Biochemist: How does a binder grip a surface where greasy side chains lie among charged and polar ones, spread over helix, strand and loop? It has to cover the hydrocarbon without leaving buried polar groups unpaired. That is the problem at this site on UPF0102 protein ENL50_10965, from a Deltaproteobacteria bacterium.

The target sequence is: MFFKQKLGEKGEKLARGYLRKKGYRILEERYRTRFGELDLICREGKTIIFVEVRARKLEDGIKVEESIRDRKIEHLVKSAQVWLGRKRLKGFKLRFDLISVNFAIHPPELVHYPGWIQSHLDL

The starting binder, a nanobody, is: QVQLQESGGGLVEAGGSLRLSCLGSGLVSFLILMGWFRQAPGKEREFVASILWVVGAANYADSVKGRFTISRDNAKNTVYLQMSSLKPEDTAVYYCAGSGGRGGTVWGQGTQVTVSS

Modelled complex:
């Protein structure tokens, strides 16, 4: 059993609760594609939001802005297209969000970064 | 950053056909959605068609469905709009747009399509 997997599961659980409180509807969890896995897929009104969840435990208290590597972004956007192609949505905008959860802080600190990738184009 | 260049606009008679092209350059590997919009004089820019860059799934505005076809050629970094059964109300400046995983939405400069009766 990997500690990283257990931490990721806890982080995703907290992220789901947070997103539901903000009024997002959770559509998918851990959606697998040939390009990778999408952590959460949500809807808010006419916007589809793909949420990447990063969970960590840094006991020394160092906060480092986590940037998503180019390769990970390529996999996320390709995986999103698989889901979108199957749903055939019309009139929806797209957004990618990041949620960072730090378990070294009690209670865990959750930071939501909405819209680091946005599309002004409708499906 | 992606840059877009449209071509293929012009004057065509009603009932005719025209093919628009949109050549992309730059960081195309991050593209999610490519699309065509149009703006007639005195009107707001309106959606025409879109395509998911990697998987090729397409959507159309009701006003063009069955007459226009969007497609892409990933090897040439190009998106096409094949327009058939053109009507005077299709007269507009057509814009290519792209959106992806890095950077915002980008627009081309536009290409004029004029459909005469």
């Amino acid at each position: 059993m990997f500690f990283k997997q257990k931490l990721g599961e806890k982080g995703e659980k907290l992220a789901r609760g947070y997103l539901r409180k903000k009024g997002y509807r959770i559509l998918e969890e851990r959606y697998r594609t040939r390009f990778g896995e999408l952590d959460l897929i949500c809807r808010e009104g006419k916007t589809i939001i793909f949420v990447e969840v990063r969970a960590r435990k840094l006991e020394d208290g160092i906060k480092v802005e986590e940037s998503i590597r180019d390769r990970k972004i390529e996999h996320l956007v390709k995986s999103a297209q698989v889901w979108l192609g199957r749903k055939r949505l019309k009139g929806f905008k797209l957004r990618f969000d990041l949620i960072s959860v730090n378990f070294a802080i009690h209670p865990p600190e959750l930071v939501h970064y909405p819209g680091w990738i946005q599309s002004h184009l409708d499906l | 950053q992606v840059q877009l260049q449209e071509s293929g606009g012009g004057l065509v008679e009603a009932g005719g056909s025209l093919r628009l092209s949109c050549l992309g350059s730059g960081l195309v590997s991050f593209l999610i959605l490519m699309g065509w919009f149009r703006q007639a004089p005195g009107k707001e820019r309106e959606f025409v068609a879109s395509i998911l860059w990697v998987v090729g799934a397409a959507n159309y505005a009701d006003s063009v469905k069955g007459r226009f076809t969007i497609s892409r050629d990933n090897a040439k970094n190009t998106v096409y709009l094949q327009m058939s059964s053109l009507k005077p109300e299709d007269t507009a400046v057509y814009y290519c747009a792209g959106s992806g995983g890095r950077g915002g939405t980008v627009w081309g400069q536009g290409t004029q399509v004029t459909v005469s009766s």

Structural biologist: All the structures and binding effects we discuss are computed, and none is measured. Numbering runs sequentially along each chain, with no antibody scheme. Initially, the binder's CDR1 and CDR2 loops lie along the target's helical stretch from Asp70 to Leu84, while CDR3 and nearby framework residues gather around target Leu121.

Biochemist: The starting design is our reference until a trial betters it. What does L52I in CDR2 do?

Structural biologist: It gives a far poorer predicted binder. Binder Leu52 rests against target Leu84, and with isoleucine the nanobody cannot be placed reliably. Both side chains are hydrophobic and equal in size, so I suspect that branching nearer the backbone is a bad fit here.

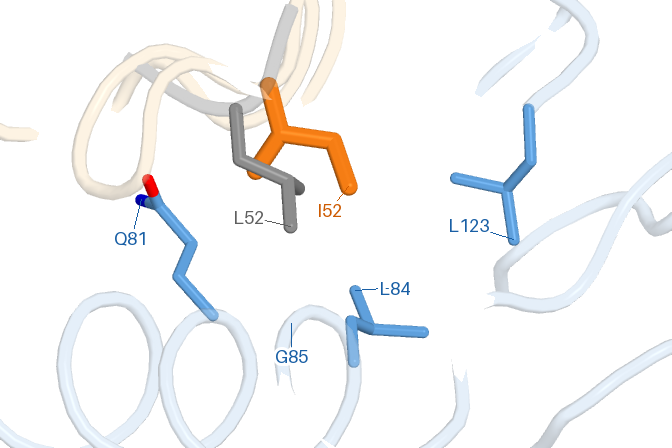
L52I, with the old side chain gray, the new one orange, and target Gln81, Leu84, Gly85 and Leu123 blue. In every panel, a dashed line is a polar contact in that particular model; the text goes by what most predictions agree on, which may be fewer bonds.

Biochemist: What about L31S/G101I/R102Y?

Structural biologist: The set is predicted to be tolerated, with no gain, so the reference stays. Binder residue 31 hydrogen-bonds to target Gln81 through its backbone, which serine does too. In CDR3, Ile101 adds packing against target Ile73, Val77 and Ile117, but Tyr102 gives up arginine's salt bridge to target Asp70. Binder Ser29 also loses its hydrogen bond to target Glu74. The gains and losses may simply cancel.

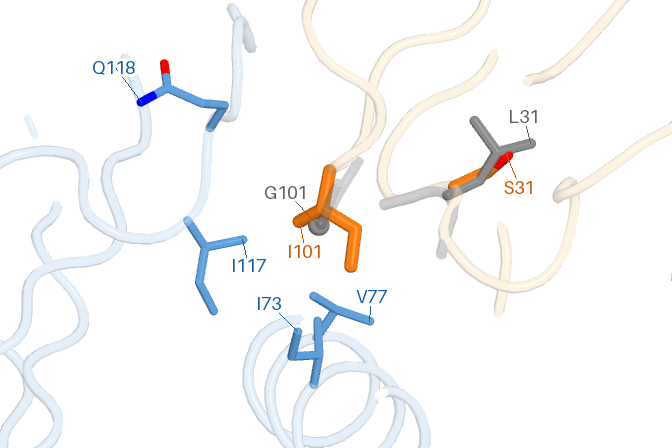
G101I and L31S, shown with target Ile73, Val77, Ile117 and Gln118.

Biochemist: How does V55H/S99N/T105I fare?

Structural biologist: The modelled interface deteriorates sharply. In the reference, binder Val55 lies against target Gln81 and Val82, while binder Ser99 and Thr105 hydrogen-bond to target Ser119 and His120, respectively. The variant has no dependable binding arrangement. Each replacement is bulkier, and isoleucine lacks threonine's hydroxyl, but the blame cannot be divided among them.

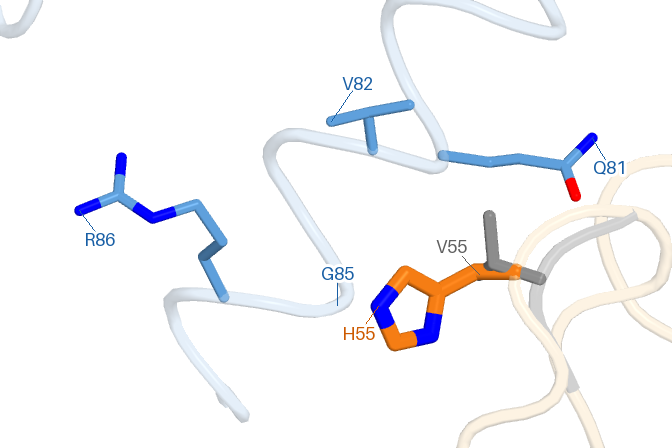
V55H beside target Gln81, Val82, Gly85 and Arg86.

Biochemist: And F30G, in CDR1?

Structural biologist: That is predicted to be severely damaging. The ring of binder Phe30 covers target Ile73 and parts of Asp70 and Glu74. With glycine, no convincing complex emerges, probably because that packing surface is gone and the loop is more flexible.

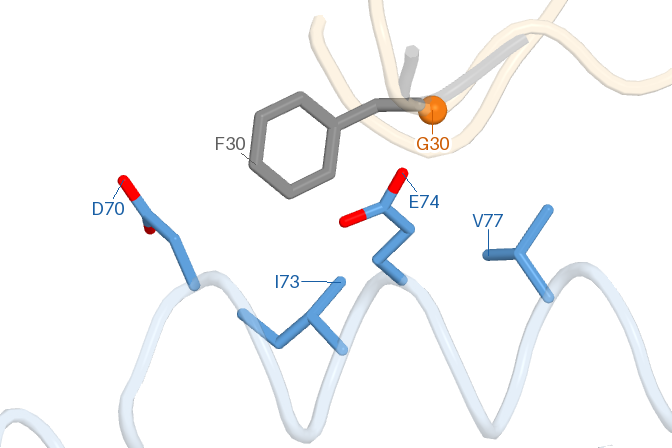
F30G with target Asp70, Ile73, Glu74 and Val77.

Biochemist: What happens with F30H at the same position?

Structural biologist: It is a poorer predicted binder, though the drop is smaller than with glycine. Binder His30 still meets target Asp70 and Ile73, but no longer Glu74. A smaller, more polar ring seems to be only a partial stand-in for phenylalanine.

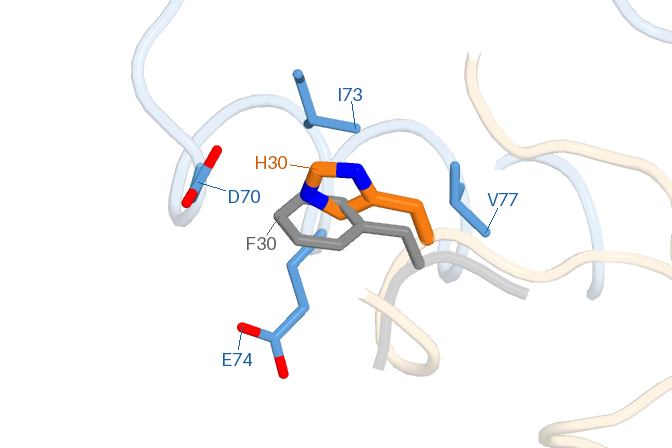
F30H alongside target Asp70, Ile73, Glu74 and Val77.

Biochemist: The next trial is S50Y/N59S/T105D, spanning CDR2 and CDR3. What comes of it?

Structural biologist: The modelled interface improves greatly, and this becomes the reference. Binder Ser50 only grazes the target, whereas Tyr50 lies against target Phe92 and Leu123 and hydrogen-bonds to the backbone of Leu89. Binder Asn59 had served those same leucines, and the shorter Ser59 largely withdraws. Like the threonine it replaces, binder Asp105 contacts target Leu121 and the His120 backbone, but it trades the His120 side chain for a hydrogen bond to Ser119.

Elsewhere, binder Ile32 gains target Leu94, and framework Phe47 reaches target Leu123, while binder Leu33 leaves Leu121. Tyrosine plausibly suits a hydrophobic patch edged by exposed backbone, although this trial cannot credit any substitution alone.

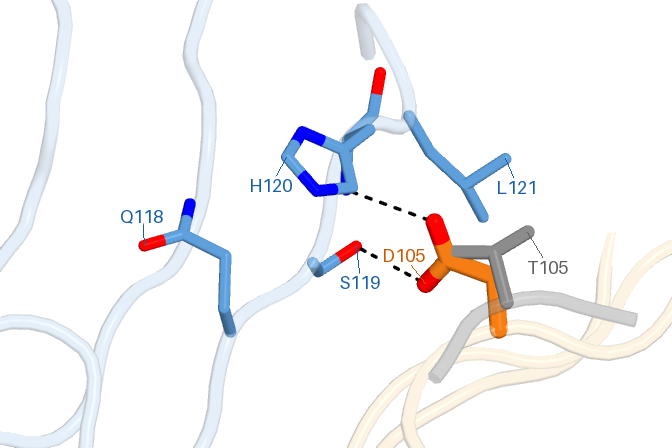
T105D with target Gln118, Ser119, His120 and Leu121.

Biochemist: On that background, what does G101E do?

Structural biologist: It makes a much poorer predicted binder. Binder Gly101 sits at the edge of contact with target Val77 and Ile117, and the glutamate variant finds no trustworthy placement. Isoleucine was accommodated here in an earlier combination, so charge near hydrophobic residues is a likelier problem than size alone.

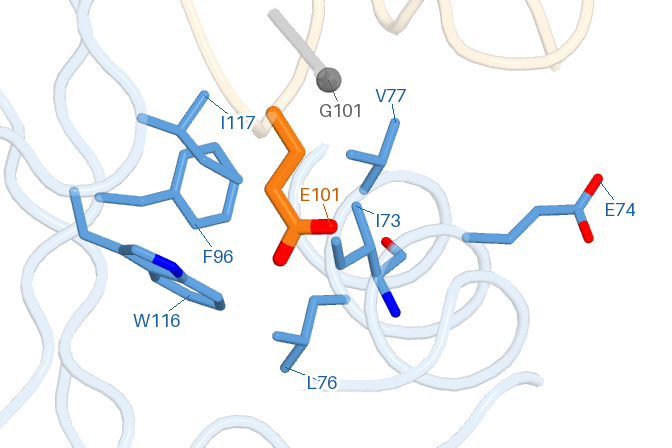
G101E laid onto the reference's pose, with target residues including Ile73, Val77, Phe96 and Ile117.

Biochemist: How about F30Y?

Structural biologist: Tyrosine is predicted to be tolerated, and the reference keeps phenylalanine. Binder Tyr30 retains contact with target Asp70 and loses Ile73 at no apparent cost. Taken with glycine and histidine, this suggests that a large, six-membered aromatic ring matters more than any particular contact.

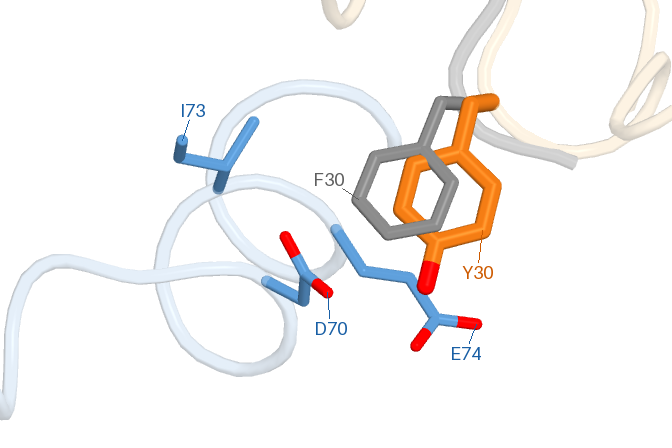
F30Y next to target Asp70, Ile73 and Glu74.

Biochemist: And tyrosine in CDR3, with D105Y?

Structural biologist: The modelled interface deteriorates badly. Binder Asp105 fits against target Ser119, His120 and Leu121. Tyr105 abandons them and hydrogen-bonds to the backbone of target Phe92. Binder Phe47, Val54 and Val55 also lose target Leu123, Phe35 and Val82, respectively. Presumably the ring cannot occupy the short polar residue's place, and the contacts gained fail to compensate.

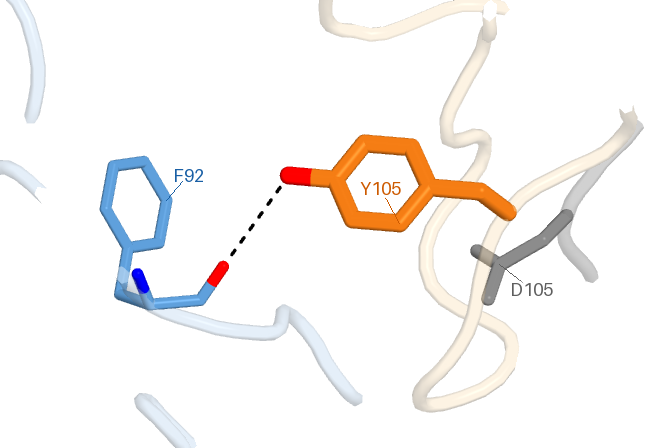
D105Y and target Phe92, with the reference binder laid onto the variant's pose.

Biochemist: What is the effect of G100T, in the same loop?

Structural biologist: It is predicted to be advantageous, and Thr100 joins the reference. Like glycine, it only brushes target Ile117. Nearby, binder Asp105 gains a hydrogen bond to the backbone of target Leu121, while binder Ser99 loses its packing against that residue. The direct contacts don't explain the gain. Threonine may restrict the loop to a useful shape.

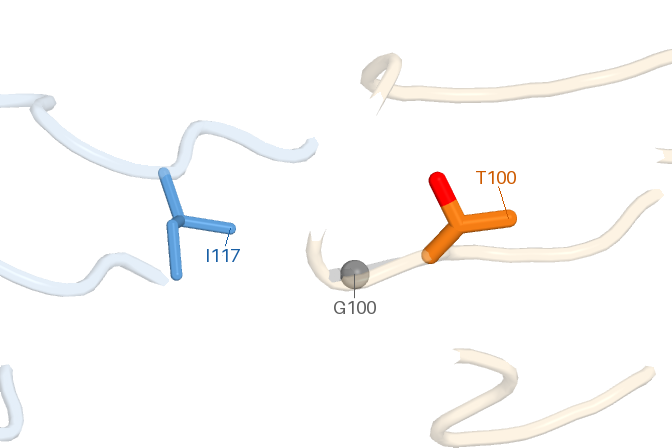
G100T near target Ile117.

Biochemist: Where does L33W/Y50P/D105E lead?

Structural biologist: To a far poorer predicted binder, without a credible bound structure. In the reference, binder Leu33 and Tyr50 share target Leu123, and binder Asp105 hydrogen-bonds along target Ser119 to Leu121. Tryptophan adds bulk, proline removes the aromatic ring and constrains the backbone, and glutamate pushes the carboxylate outward. Any of these could be responsible.

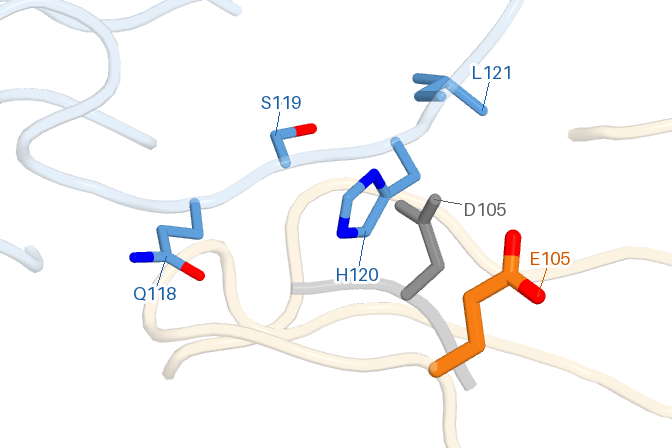
D105E beside target Gln118, Ser119, His120 and Leu121.

Biochemist: What does V55S do in CDR2?

Structural biologist: It is predicted to be highly damaging. Binder Val55 presses against target Gln81 and Val82. Serine keeps the backbone hydrogen bond to Gln81 and adds one from its side chain, but it touches target Leu84 instead of Val82, and the nanobody sits differently. An added hydrogen bond need not repay lost nonpolar packing, since both partners must first shed water.

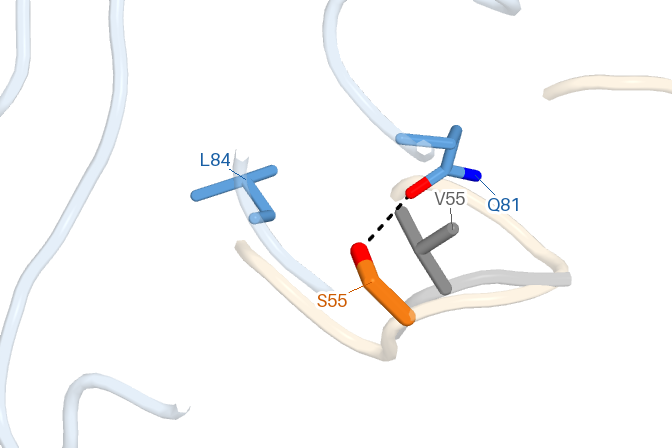
V55S with target Gln81 and Leu84, the reference binder overlaid on the variant's pose.

Biochemist: And G98L, back in CDR3?

Structural biologist: The modelled interface deteriorates steeply. Binder Gly98 has only a glancing contact with target Leu121. Leucine makes no consistent contact at all, and the binding arrangement shifts. It may crowd the nanobody's own residues or disturb a backbone shape that glycine permits.

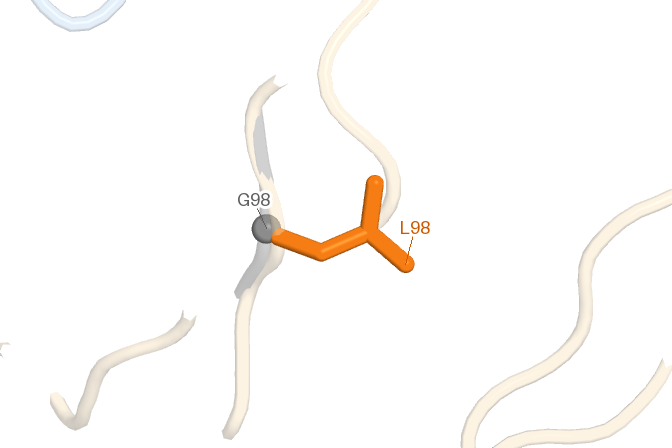
G98L, with the reference binder laid onto the variant's pose and no target residue near enough to draw.

Biochemist: How does L33V/Y50S/L52F compare with the reference?

Structural biologist: It is a much poorer predicted binder, and its position on the target is uncertain. Binder Leu33 and Tyr50 both shrink where they cover target Leu123, while binder Leu52 grows where it meets target Gln81 and Leu84. Returning to Ser50 could be costly, but the accompanying substitutions prevent a clean test.

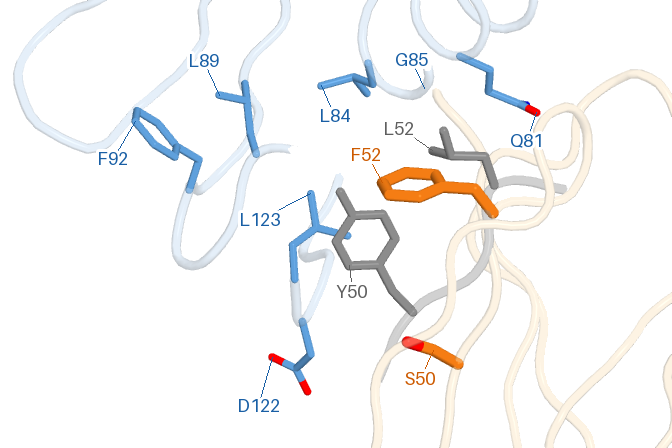
L52F and Y50S among target residues including Gln81, Leu84, Leu89, Phe92 and Leu123.

Biochemist: What about F30I/I32V/Y50A?

Structural biologist: Together they are predicted to be very damaging, and no well-defined complex results. The reference sets Phe30 against target Ile73, Ile32 against target Val77, Leu94 and Phe96, and Tyr50 against target Leu89, Phe92 and Leu123. All the replacements are smaller, so packing may thin across the site, with each one's share unknown.

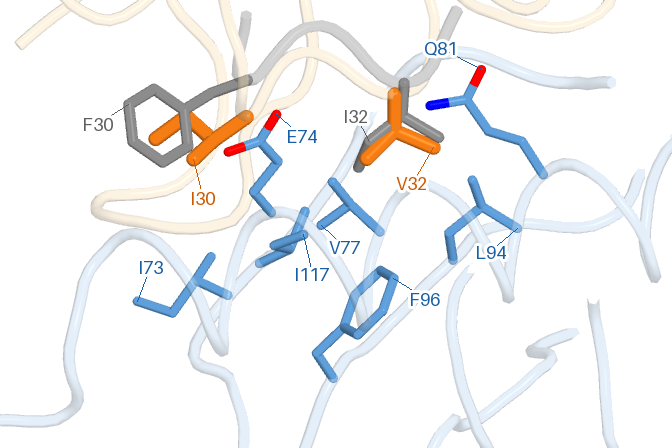
I32V and F30I with target residues including Ile73, Val77, Leu94 and Phe96.

Biochemist: What happens with L52Y alone?

Structural biologist: The modelled interface deteriorates greatly. Binder Leu52 nestles against target Gln81 and Leu84, whereas the tyrosine variant cannot be positioned with any assurance. Since isoleucine also fares badly, as does the combination containing phenylalanine, I infer that this spot selects for leucine's particular shape.

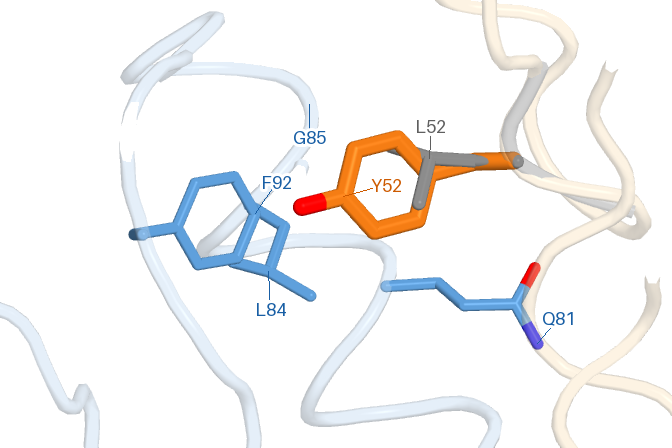
L52Y laid onto the reference's pose, with target Gln81, Leu84, Gly85 and Phe92.

Biochemist: And V55T?

Structural biologist: It is a far poorer predicted binder. Binder Thr55 stays against target Gln81 and adds a side-chain hydrogen bond to it, but loses target Val82, and the nanobody is repositioned. Threonine is nearly valine's shape, with a hydroxyl replacing a methyl. Alongside serine, it points to a need for nonpolar character here.

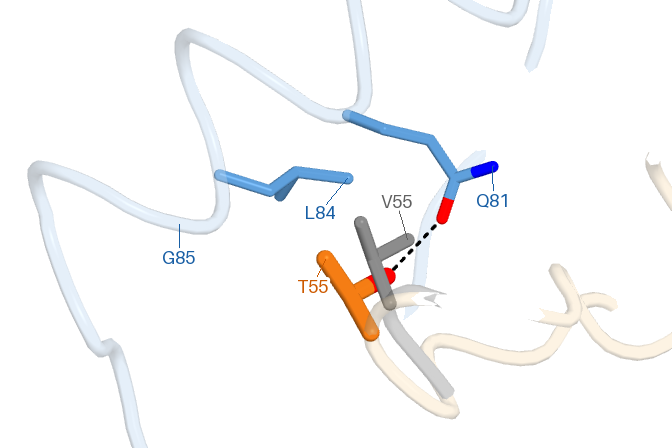
V55T with target Gln81 and Leu84, the reference binder superimposed on the variant's pose.

Biochemist: Which design comes out best overall?

Structural biologist: The one carrying S50Y/N59S/G100T/T105D. It is a far better predicted binder than the starting nanobody, and its interface is modelled with confidence.

Its sequence is: QVQLQESGGGLVEAGGSLRLSCLGSGLVSFLILMGWFRQAPGKEREFVAYILWVVGAASYADSVKGRFTISRDNAKNTVYLQMSSLKPEDTAVYYCAGSTGRGGDVWGQGTQVTVSS

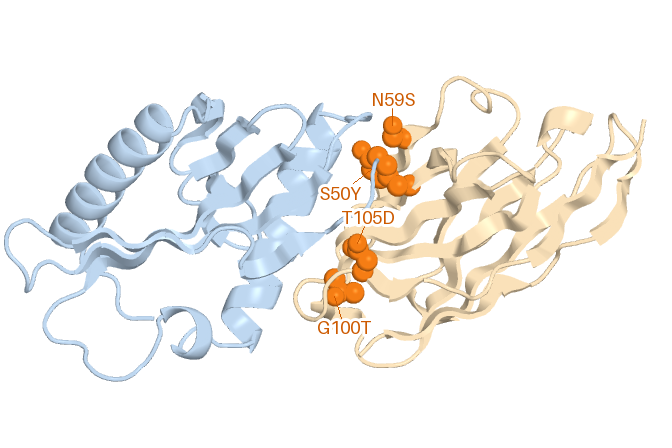
The whole final complex, with the target pale blue, the binder pale orange, and side chains that differ from the start as orange spheres.

Biochemist: So what does this target want from a binder?

Structural biologist: The predictions favor closely fitted nonpolar side chains along its helix: phenylalanine or tyrosine at binder position 30, leucine at 52 and valine at 55. Binder Ile32 covers the hydrophobic patch around target Val77, though it is never varied alone, and the CDR1 and CDR2 backbones supply hydrogen bonds to target Gln81.

At the target's loops, they favor binder Tyr50, Ser59 and Asp105 as a set. That puts an aromatic ring against target Phe92 and Leu123, hydrogen-bonding groups at the Leu89 backbone, and a short polar side chain along Ser119 to Leu121. Framework Phe37, Phe47 and Trp107 help cover target Leu121 and Leu123. Within CDR3, glycine is preferred to leucine at 98, and threonine to glycine at 100.

They argue against stripping the ring from binder position 30, reshaping Leu52, putting a hydroxyl at 55, placing a negative charge at 101, or introducing a bulky ring at 105.